The target is the TonB C-terminal domain-containing protein of Pacificimonas flava.

Target sequence: MLMVAPAVLAWAGPVKAAWRERAVSHIVSHQVMPRSAELRGVSCRTNLTITVDGNGLVTRYDVAPRCSSDILARATDDLMLTLPQFPPPPQRKGGTAVLPISWPPTG

Starting antibody Fv: VH: QVQLVQSGSEVKKPGASVTVSCKASGYTFTEYFIHWVRQAPGQGLEWIGWILPASGVTNYGQKFEDRVSMTRETSISTAYMELRSLRSDDTAVYYCLTRSLRESDYEEYWGQGTLVTVSS VL: DIQMTQSPSTLSASVGDRVTITCRASQTVNNYLAWYQQKPGKAPNILIYKASSLYNGVPARFSGGGSGTEFTLTISGLQPDDFATYYCQQDYDPPYTFGQGTKVEIK

Backbone model:
């Protein structure tokens, strides 16, 4: 079965892996666990697919599966709407990457 | 219904500045990009830049970077594009448009366009 | 800048024809390509996004294909409402450039 479009993984090798790690760290450093989610004891682990341009600015994202908690689903959307810039992609070539995201943030 | 209503046409002299406004309704203003695109008479389309209203972050085409400013006022759901140091080849219809950031529910809506005429 | 070149520049066709418009990018844009229809005096209308995804409300006779540097818009069974100018746009790497347009005229 061909899983997840190969064309969306334009970056390859060690450079892609290193950028991906920096991108995940960037997300974690900007996550703020909503107080209402903490009080309710809810959590979410999902995949964030992002598309960045050559400057590292987010142009698209999607979250699948959607967090079952509406609080955390909204927190994910709010993060993406306010997270202005990722590290520049390799060779300033825009692309798409699938990043793990957890609520609460791991680490 | 989603609407983007732009300010009216403008006539300007070379060297002046123009600001086009784009008032949004029918959706959550902070959840979409606002892009600006122009079209000179009888010509094709040219992308100018975007703003993400939630953060105020902008991304301008290099051709415009020194002359354009994009801003917004979230309390009235309005985006603005200022183009400075106008020249005759800036004569065009200027469009604002929304564009979804989230792909699974892609939406795109265009304003009606604003004609800016630059003539001596 | 990524140049987008459409062909043909003008196309004469009859109602019922199958027409194909080609868009070529000077370097890869992966699948970050949209197709627009524009009638005189009106704003463009999006038809296709992500190279092949049909925008909601757009008739099924419109379809998009291709990836990388070569893309097509196909109209299967041209209708009177389809006589217009068509543009492609890449949103892979800024500036997000448009093709020069293809005018579809009545034969």
């Amino acid at each position: 079965m061909l899983m997840v479009a190969p064309a969306v993984l334009a970056w390859a090798g060690p450079v892609k892996a290193a950028w991906r790690e920096r991108a995940v760290s960037h997300i974690v450093s900007h996550q703020v666990m909503p107080r209402s989610a903490e009080l309710r004891g809810v959590s979410c682990r999902t995949n964030l697919t992002i598309t960045v341009d050559g400057n590292g600015l987010v142009t698209r994202y999607d979250v699948a599966p959607r967090c079952s908690s509406d609080i955390l689903a909204r927190a994910t959307d709010d993060l993406m709407l306010t997270l202005p810039q990722f590290p520049p992609p390799p060779q300033r070539k825009g692309g798409t990457a699938v990043l793990p995201i957890s609520w609460p943030p791991t680490g | 219904q989603v609407q983007l209503v732009q300010s009216g046409s403008e006539v300007k002299k070379p060297g002046a500045s123009v600001t086009v406004s784009c008032k949004a309704s029918g959706y959550t203003f902070t959840e979409y990009f606002i892009h600006w695109v122009r079209q000179a008479p009888g010509q094709g389309l040219e992308w100018i830049g975007w703003i993400l209203p939630a953060s105020g972050v902008t991304n301008y085409g290099q051709k415009f970077e020194d002359r354009v400013s994009m801003t917004r006022e979230t309390s009235i759901s309005t985006a603005y594009m200022e183009l400075r140091s106008l020249r005759s080849d800036d004569t065009a219809v200027y469009y604002c448009l929304t564009r979804s950031l989230r792909e699974s529910d892609y939406e795109e809506y265009w304003g009606q366009g604003t004609l800016v005429t630059v003539s001596s | 800048d990524i140049q987008m070149t459409q062909s043909p520049s003008t196309l004469s066709a009859s109602v019922g024809d199958r027409v194909t418009i080609t868009c070529r990018a000077s370097q890869t844009v992966n699948n970050y390509l949209a197709w627009y229809q524009q009638k005189p005096g009106k704003a463009p209308n999006i038809l296709i996004y992500k190279a092949s995804s049909l925008y909601n409300g757009v008739p099924a006779r419109f379809s998009g294909g291709g990836s990388g540097t070569e893309f097509t818009l196909t109209i299967s069974g041209l209708q009177p409402d389809d006589f217009a100018t068509y543009y492609c746009q890449q949103d892979y790497d800024p500036p997000y450039t448009f093709g020069q347009g293809t005018k579809v005229e009545i034969k």

All structures and effects on binding described here are computed estimates, and none has been tested by experiment.

The first trial puts aspartate in place of H:Leu101, in CDR-H3 (H: and L: mark the antibody's heavy and light chains, each numbered sequentially; target residues have no prefix). Judged against the running best, here the starting design, the change greatly diminishes predicted binding. The leucine lies against Val58, Thr59, Arg60 and Tyr61, and its backbone hydrogen-bonds to that of Tyr61. With aspartate, no reliable bound structure emerges. A carboxylate is costly to strip of water, and it probably cannot replace a hydrocarbon side chain here, even with Arg60 nearby.

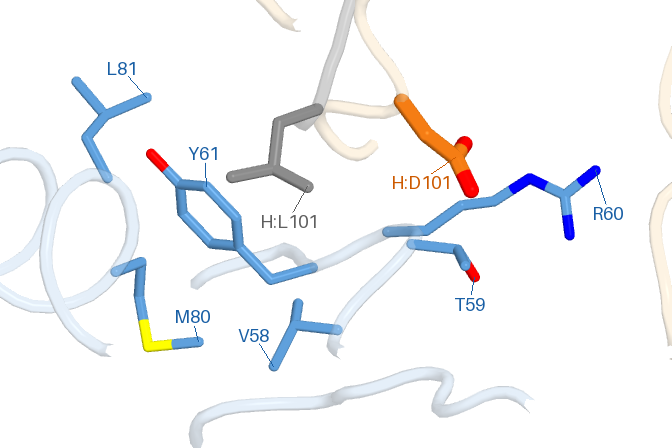
Aspartate in place of H:Leu101, laid onto the earlier design's pose beside Val58 to Tyr61, with the old side chain gray, the new one orange and target residues blue. Only one of the repeated predictions is pictured each time, with dashes for its possible hydrogen bonds; the text goes by what most predictions agree on, which may be fewer bonds.

The next trial has asparagine in place of L:Asp93, in CDR-L3. Its predicted effect on target engagement is negligible. The aspartate only grazes Gly54 and Gly94, whereas the amide forms a hydrogen bond to the backbone of Gly54. An exposed bond of this kind may be worth little more than the bond to water it replaces. Aspartate stays.

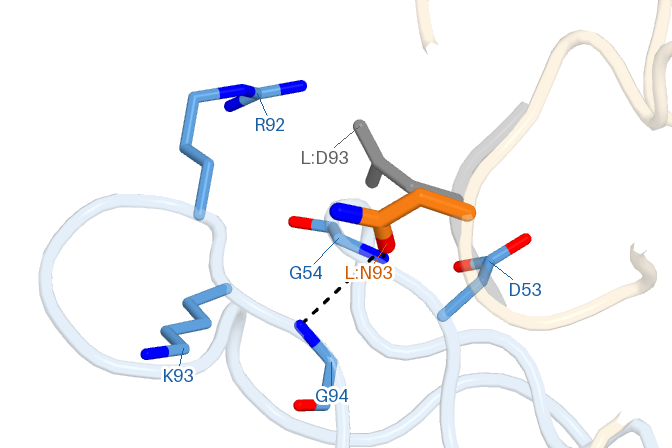
Asparagine in place of L:Asp93, near Asp53, Gly54, Lys93 and Gly94.

Given asparagine in place of H:Ser104, in CDR-H3, the model expects much diminished binding. The serine hydrogen-bonds to Asp62, and the variant cannot be placed on the target with confidence. Asparagine can also donate hydrogen bonds, so polarity alone seems insufficient; the site may need the short reach of serine, or the loop may not accommodate an amide.

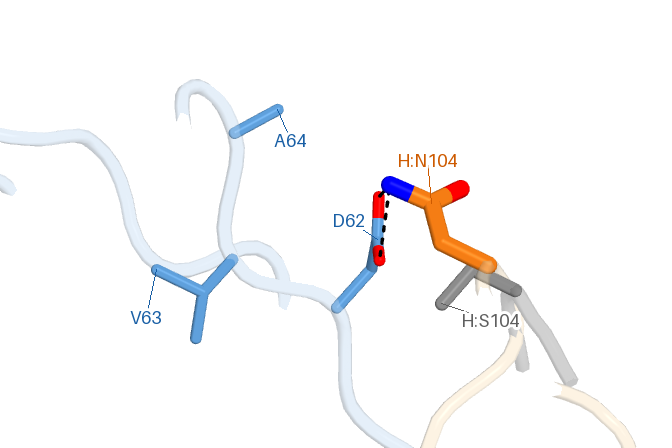
Asparagine in place of H:Ser104, with Asp62, Val63 and Ala64.

A variant with isoleucine in place of H:Leu101 is predicted to bind more strongly than the running best. Isoleucine keeps the backbone hydrogen bond and the packing with Tyr61, although the leucine's other contacts along Val58 to Arg60 recede, so added contact does not explain the gain. Side chains branched at the beta carbon favor an extended backbone, and this one may steady the loop against the target's strand while remaining nonpolar, as aspartate is not. This design becomes the running best.

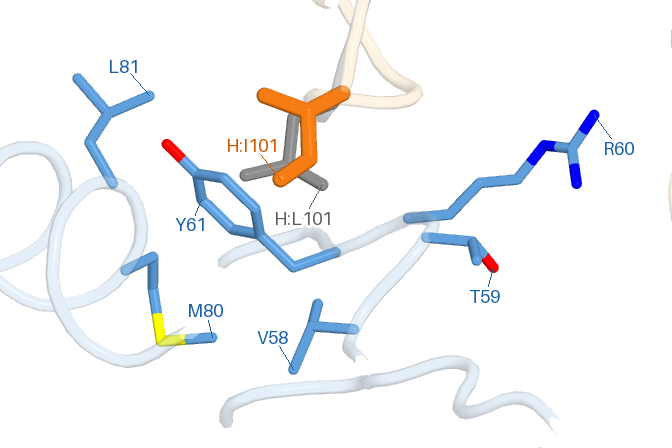
Isoleucine in place of H:Leu101, with Val58 to Tyr61, Met80 and Leu81.

If lysine is put in place of H:Ala54, in CDR-H2, binding is likely to be comparable to that of the running best. Alanine rests on Leu81, in a target helix. Lysine preserves that contact, extends to Thr82 and forms a salt bridge with Asp78, while elsewhere a backbone hydrogen bond between L:Asp91 and Arg60 disappears. The gains may be offset by that loss, or by the cost of ordering a flexible side chain. The change is not kept.

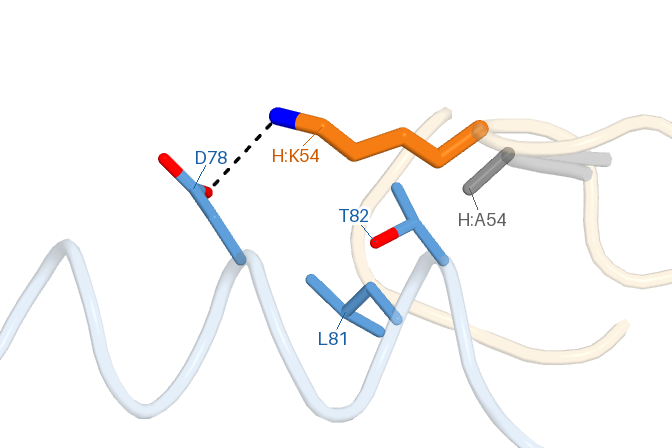
Lysine in place of H:Ala54, beside Asp78, Leu81 and Thr82.

The form with phenylalanine in place of L:Tyr32, in CDR-L1, performs on a par with the running best in the prediction. Tyrosine packs against Thr51 and Arg60, and hydrogen-bonds to Thr51 and Thr96. Phenylalanine retains the packing and gives up the hydrogen bonds, which suggests that the hydroxyl adds little net benefit. Tyrosine is retained.

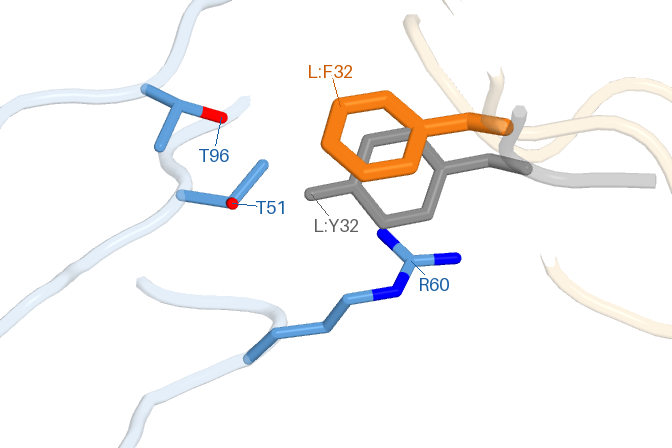
Phenylalanine in place of L:Tyr32, with Thr51, Arg60 and Thr96.

Judged against the running best, alanine in place of L:Tyr32 confers sharply diminished binding in the model. The change removes the ring that covers Thr51 and Arg60 along with the hydroxyl, and no dependable complex is found. Since phenylalanine shows that the hydroxyl can be spared, the loss most plausibly comes from the ring, whose broad face a methyl group cannot replace.

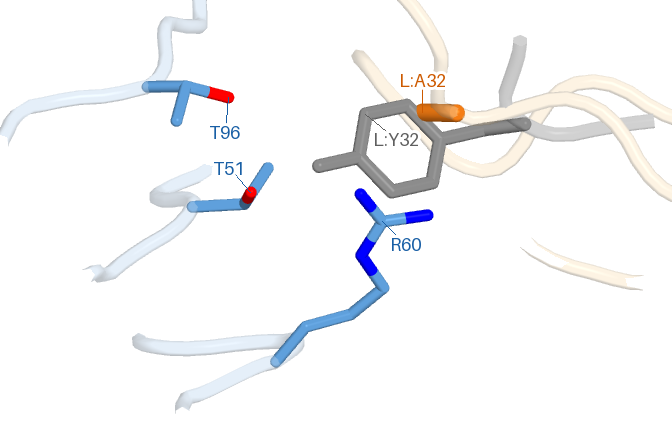
Alanine in place of L:Tyr32, with Thr51, Arg60 and Thr96.

The computed effect of threonine in place of H:Leu52, in CDR-H2, is a large reduction in target engagement. The leucine meets the target's Leu81 in a simple hydrophobic contact, and without it the antibody's position becomes uncertain. Threonine is shorter, more polar and branched closer to the backbone. Any of these differences could spoil the contact, and this trial does not separate them.

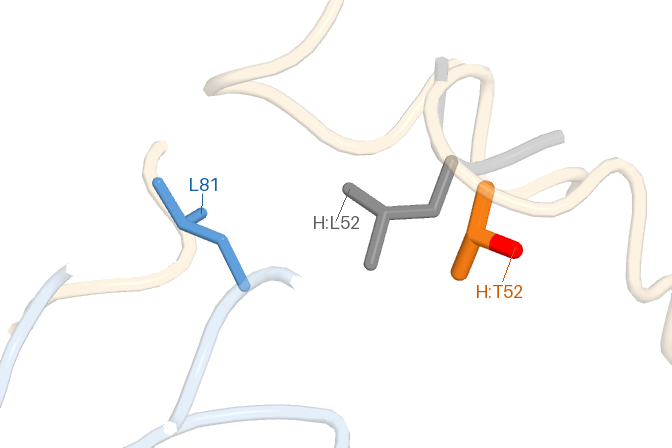
Threonine in place of H:Leu52, beside the target's Leu81.

Given tyrosine in place of H:Phe33, in CDR-H1, the model expects far weaker binding. The phenylalanine ring sits against Thr59, and the tyrosine variant yields no convincing binding mode. The only addition is a hydroxyl, which may lack either room or a hydrogen-bonding partner. An exchange between these aromatic residues that is neutral at L:Tyr32 can thus be costly, in the reverse direction, at another site.

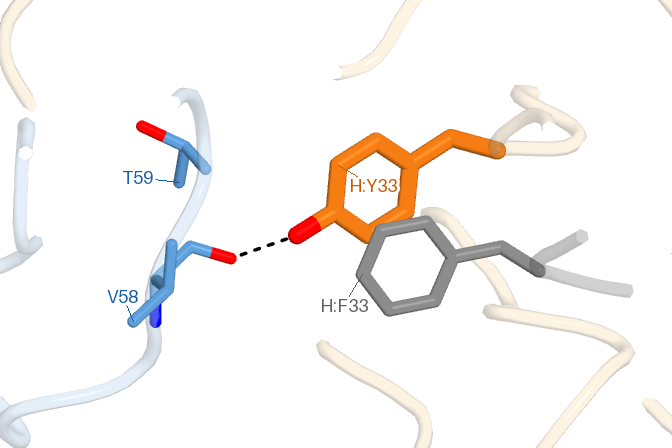
Tyrosine in place of H:Phe33, with Val58 and Thr59.

With glutamine in place of H:Ile101, the antibody is predicted to bind much less strongly than the running best. Isoleucine packs against Tyr61 and pairs with its backbone. Glutamine could in principle make the same backbone bond, yet the variant has no well-defined bound arrangement. Both a neutral amide and a charged carboxylate fare badly where leucine and isoleucine serve, so the position appears to need a nonpolar side chain.

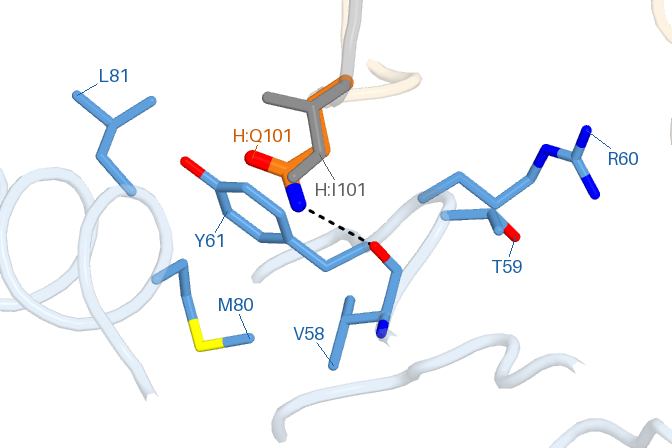
Glutamine in place of H:Ile101, with Val58 to Tyr61, Met80 and Leu81.

If glycine is put in place of H:Ala54, binding is likely to be far poorer. The methyl group that touches Leu81 is gone, and the modeled complex is no longer trustworthy. Glycine also frees the backbone, so the cost could come from lost packing, a looser CDR-H2 or both. Lysine, which is tolerated, has the beta carbon that glycine lacks.

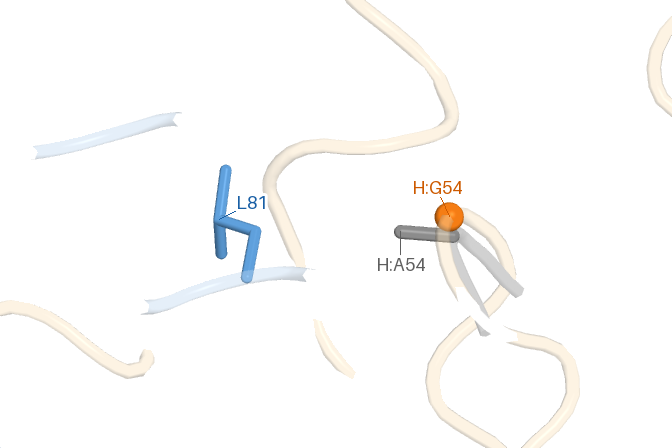
Glycine in place of H:Ala54, beside Leu81.

Against the target, the form with phenylalanine in place of H:Ala54 is expected to perform worse than the running best. The ring keeps the contact with Leu81 and adds Thr82, so the contacts alone do not account for the decline. Lysine reaches the same residues without penalty, but it can bend and pair with Asp78; a rigid ring may fit less comfortably against the helix. Alanine remains.

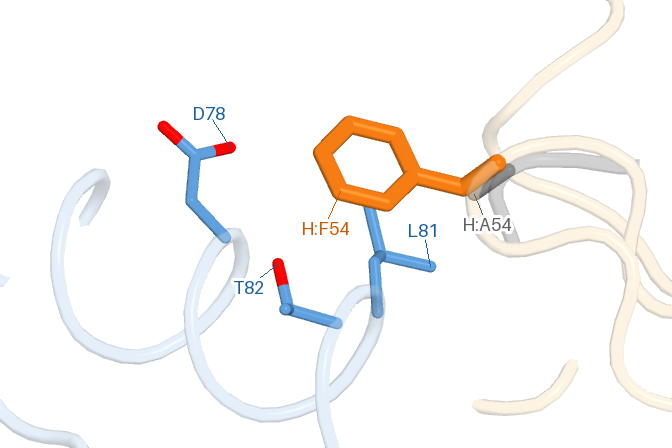
Phenylalanine in place of H:Ala54, beside Asp78, Leu81 and Thr82.

Judged against the running best, isoleucine in place of H:Leu52 greatly diminishes predicted binding. Where leucine packs against Leu81, its isomer leaves the model without a credible complex. Size and hydrophobicity are essentially unchanged, which points to shape. Isoleucine and threonine both branch at the beta carbon, and that feature may crowd the loop or keep the side chain from reaching Leu81. The same exchange that helps at H:Leu101 does not transfer to this site.

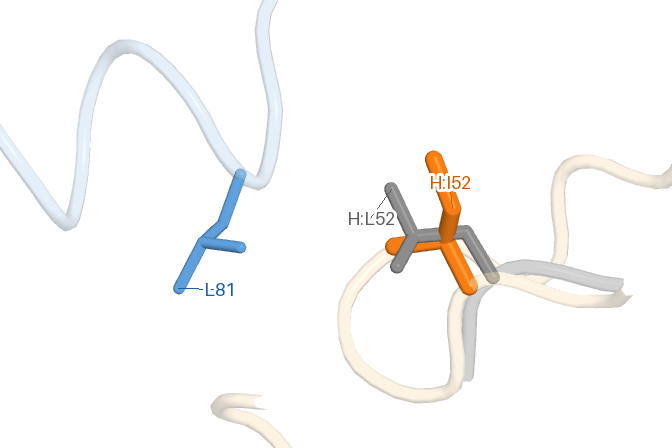
Isoleucine in place of H:Leu52, beside the target's Leu81.

The modeled effect of valine in place of L:Tyr32 is a steep fall in target engagement. The tyrosine's packing on Thr51 and Arg60 and its hydrogen bonds give way to a variant with no secure placement on the target. Valine offers more hydrocarbon than alanine but does not rescue binding in the model. Of the residues tried here, only the aromatic ones serve, probably because of their reach and flat surface.

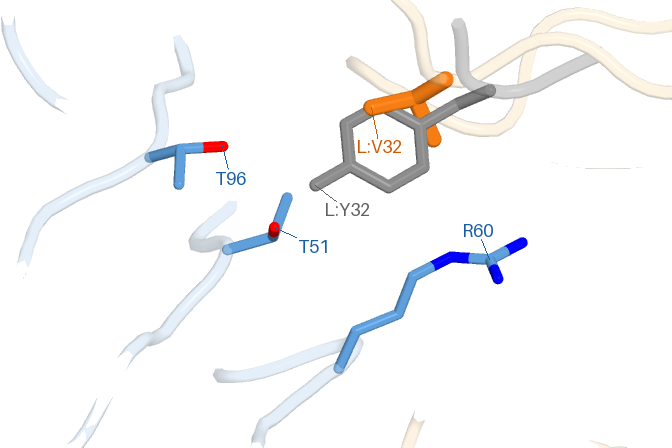
Valine in place of L:Tyr32, with Thr51, Arg60 and Thr96.

Given leucine in place of L:Tyr96, in CDR-L3, the model expects diminished binding. The tyrosine only brushes Asp53 and Thr59, and leucine makes no lasting contact with the target. The larger differences lie elsewhere: H:Trp50 gains packing on Thr59, but H:Leu52 loses Leu81, and L:Tyr32 loses its packing on Thr51 and its hydrogen bond to Thr96. This position typically lies where the two variable domains meet, so the tyrosine may help hold their loops in register. It stays in the design.

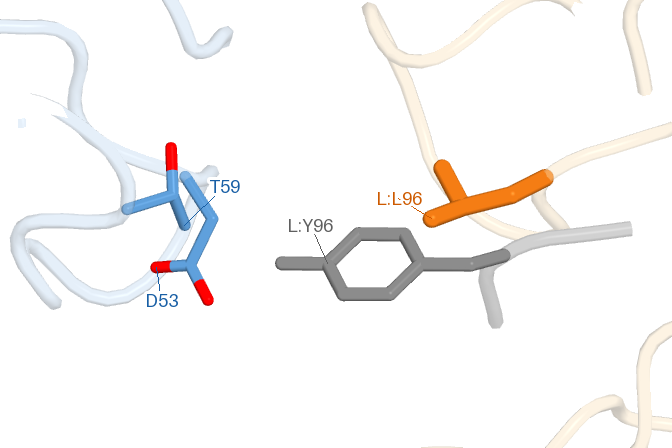
Leucine in place of L:Tyr96, with Asp53 and Thr59.

A variant with leucine in place of L:Tyr92, also in CDR-L3, is predicted to bind far more strongly than the running best. The tyrosine lies against Gly94 and Gly95 and hydrogen-bonds to the backbone of Gly94; leucine keeps only the packing on Gly94. Around it, however, the target's Lys93 gains a hydrogen bond with L:Gln27, a backbone hydrogen bond with L:Thr28 and a salt bridge with L:Asp93. Packing of H:Glu31 on Leu81 and of H:Glu103 on Arg60 is lost, as is the backbone bond from L:Asp91 to Arg60. The smaller side chain plausibly lets the Lys93 loop settle against the light chain, a benefit that would outweigh those losses. The change is carried forward.

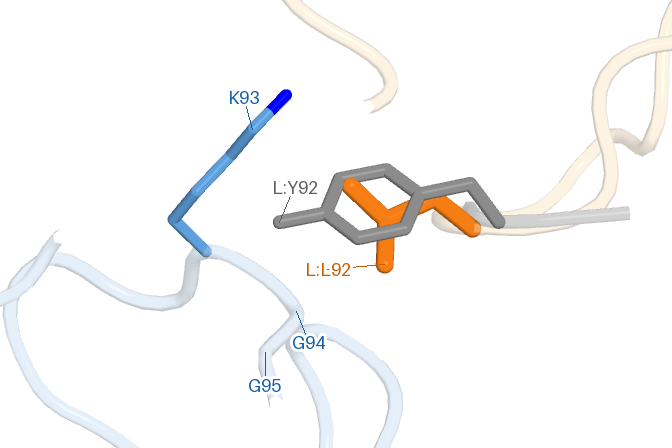
Leucine in place of L:Tyr92, with the target's Lys93, Gly94 and Gly95.

The best design overall combines isoleucine in place of H:Leu101 with leucine in place of L:Tyr92. It is predicted to bind far better than the starting design, and its interface is modeled with confidence.

Final antibody Fv: VH: QVQLVQSGSEVKKPGASVTVSCKASGYTFTEYFIHWVRQAPGQGLEWIGWILPASGVTNYGQKFEDRVSMTRETSISTAYMELRSLRSDDTAVYYCLTRSIRESDYEEYWGQGTLVTVSS VL: DIQMTQSPSTLSASVGDRVTITCRASQTVNNYLAWYQQKPGKAPNILIYKASSLYNGVPARFSGGGSGTEFTLTISGLQPDDFATYYCQQDLDPPYTFGQGTKVEIK

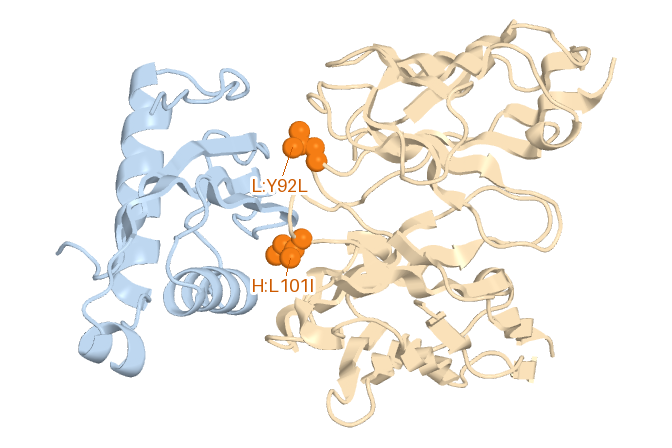
The whole final complex, with the target pale blue, the antibody pale orange and the side chains that differ from the start as orange spheres.

The predictions favor a binder that pairs its backbone with Tyr61, through H:Ile101 and H:Glu103, and sets a nonpolar side chain at heavy position 101, isoleucine in preference to leucine. They favor phenylalanine at heavy position 33 against Thr59, and an aromatic ring at light position 32 against Thr51, with the hydroxyl optional. The helix bearing Leu81 is best met by leucine at heavy position 52 and alanine, or equally lysine, at 54. Leucine is preferred to tyrosine at light position 92, apparently because it lets neighboring polar residues engage Lys93. H:Ser104 and L:Tyr96 are worth keeping, although neither is a prominent contact in the final complex. Packing of H:Trp50 on Leu57, a hydrogen bond from H:Asn59 to Asp53, and salt bridges from H:Glu31 to Arg74, H:Arg102 to Asp77 and L:Asp91 to Arg60 also feature in the modeled interface, but no trial changes those antibody residues.

On the heavy chain, the predictions argue against polar side chains at 101, beta branching at 52, glycine or phenylalanine at 54, an added hydroxyl at 33 and asparagine at 104. On the light chain, they argue against small aliphatic residues at 32 and leucine at 96. Throughout, they appear to reward a side chain whose shape suits its site more than one that simply adds contacts.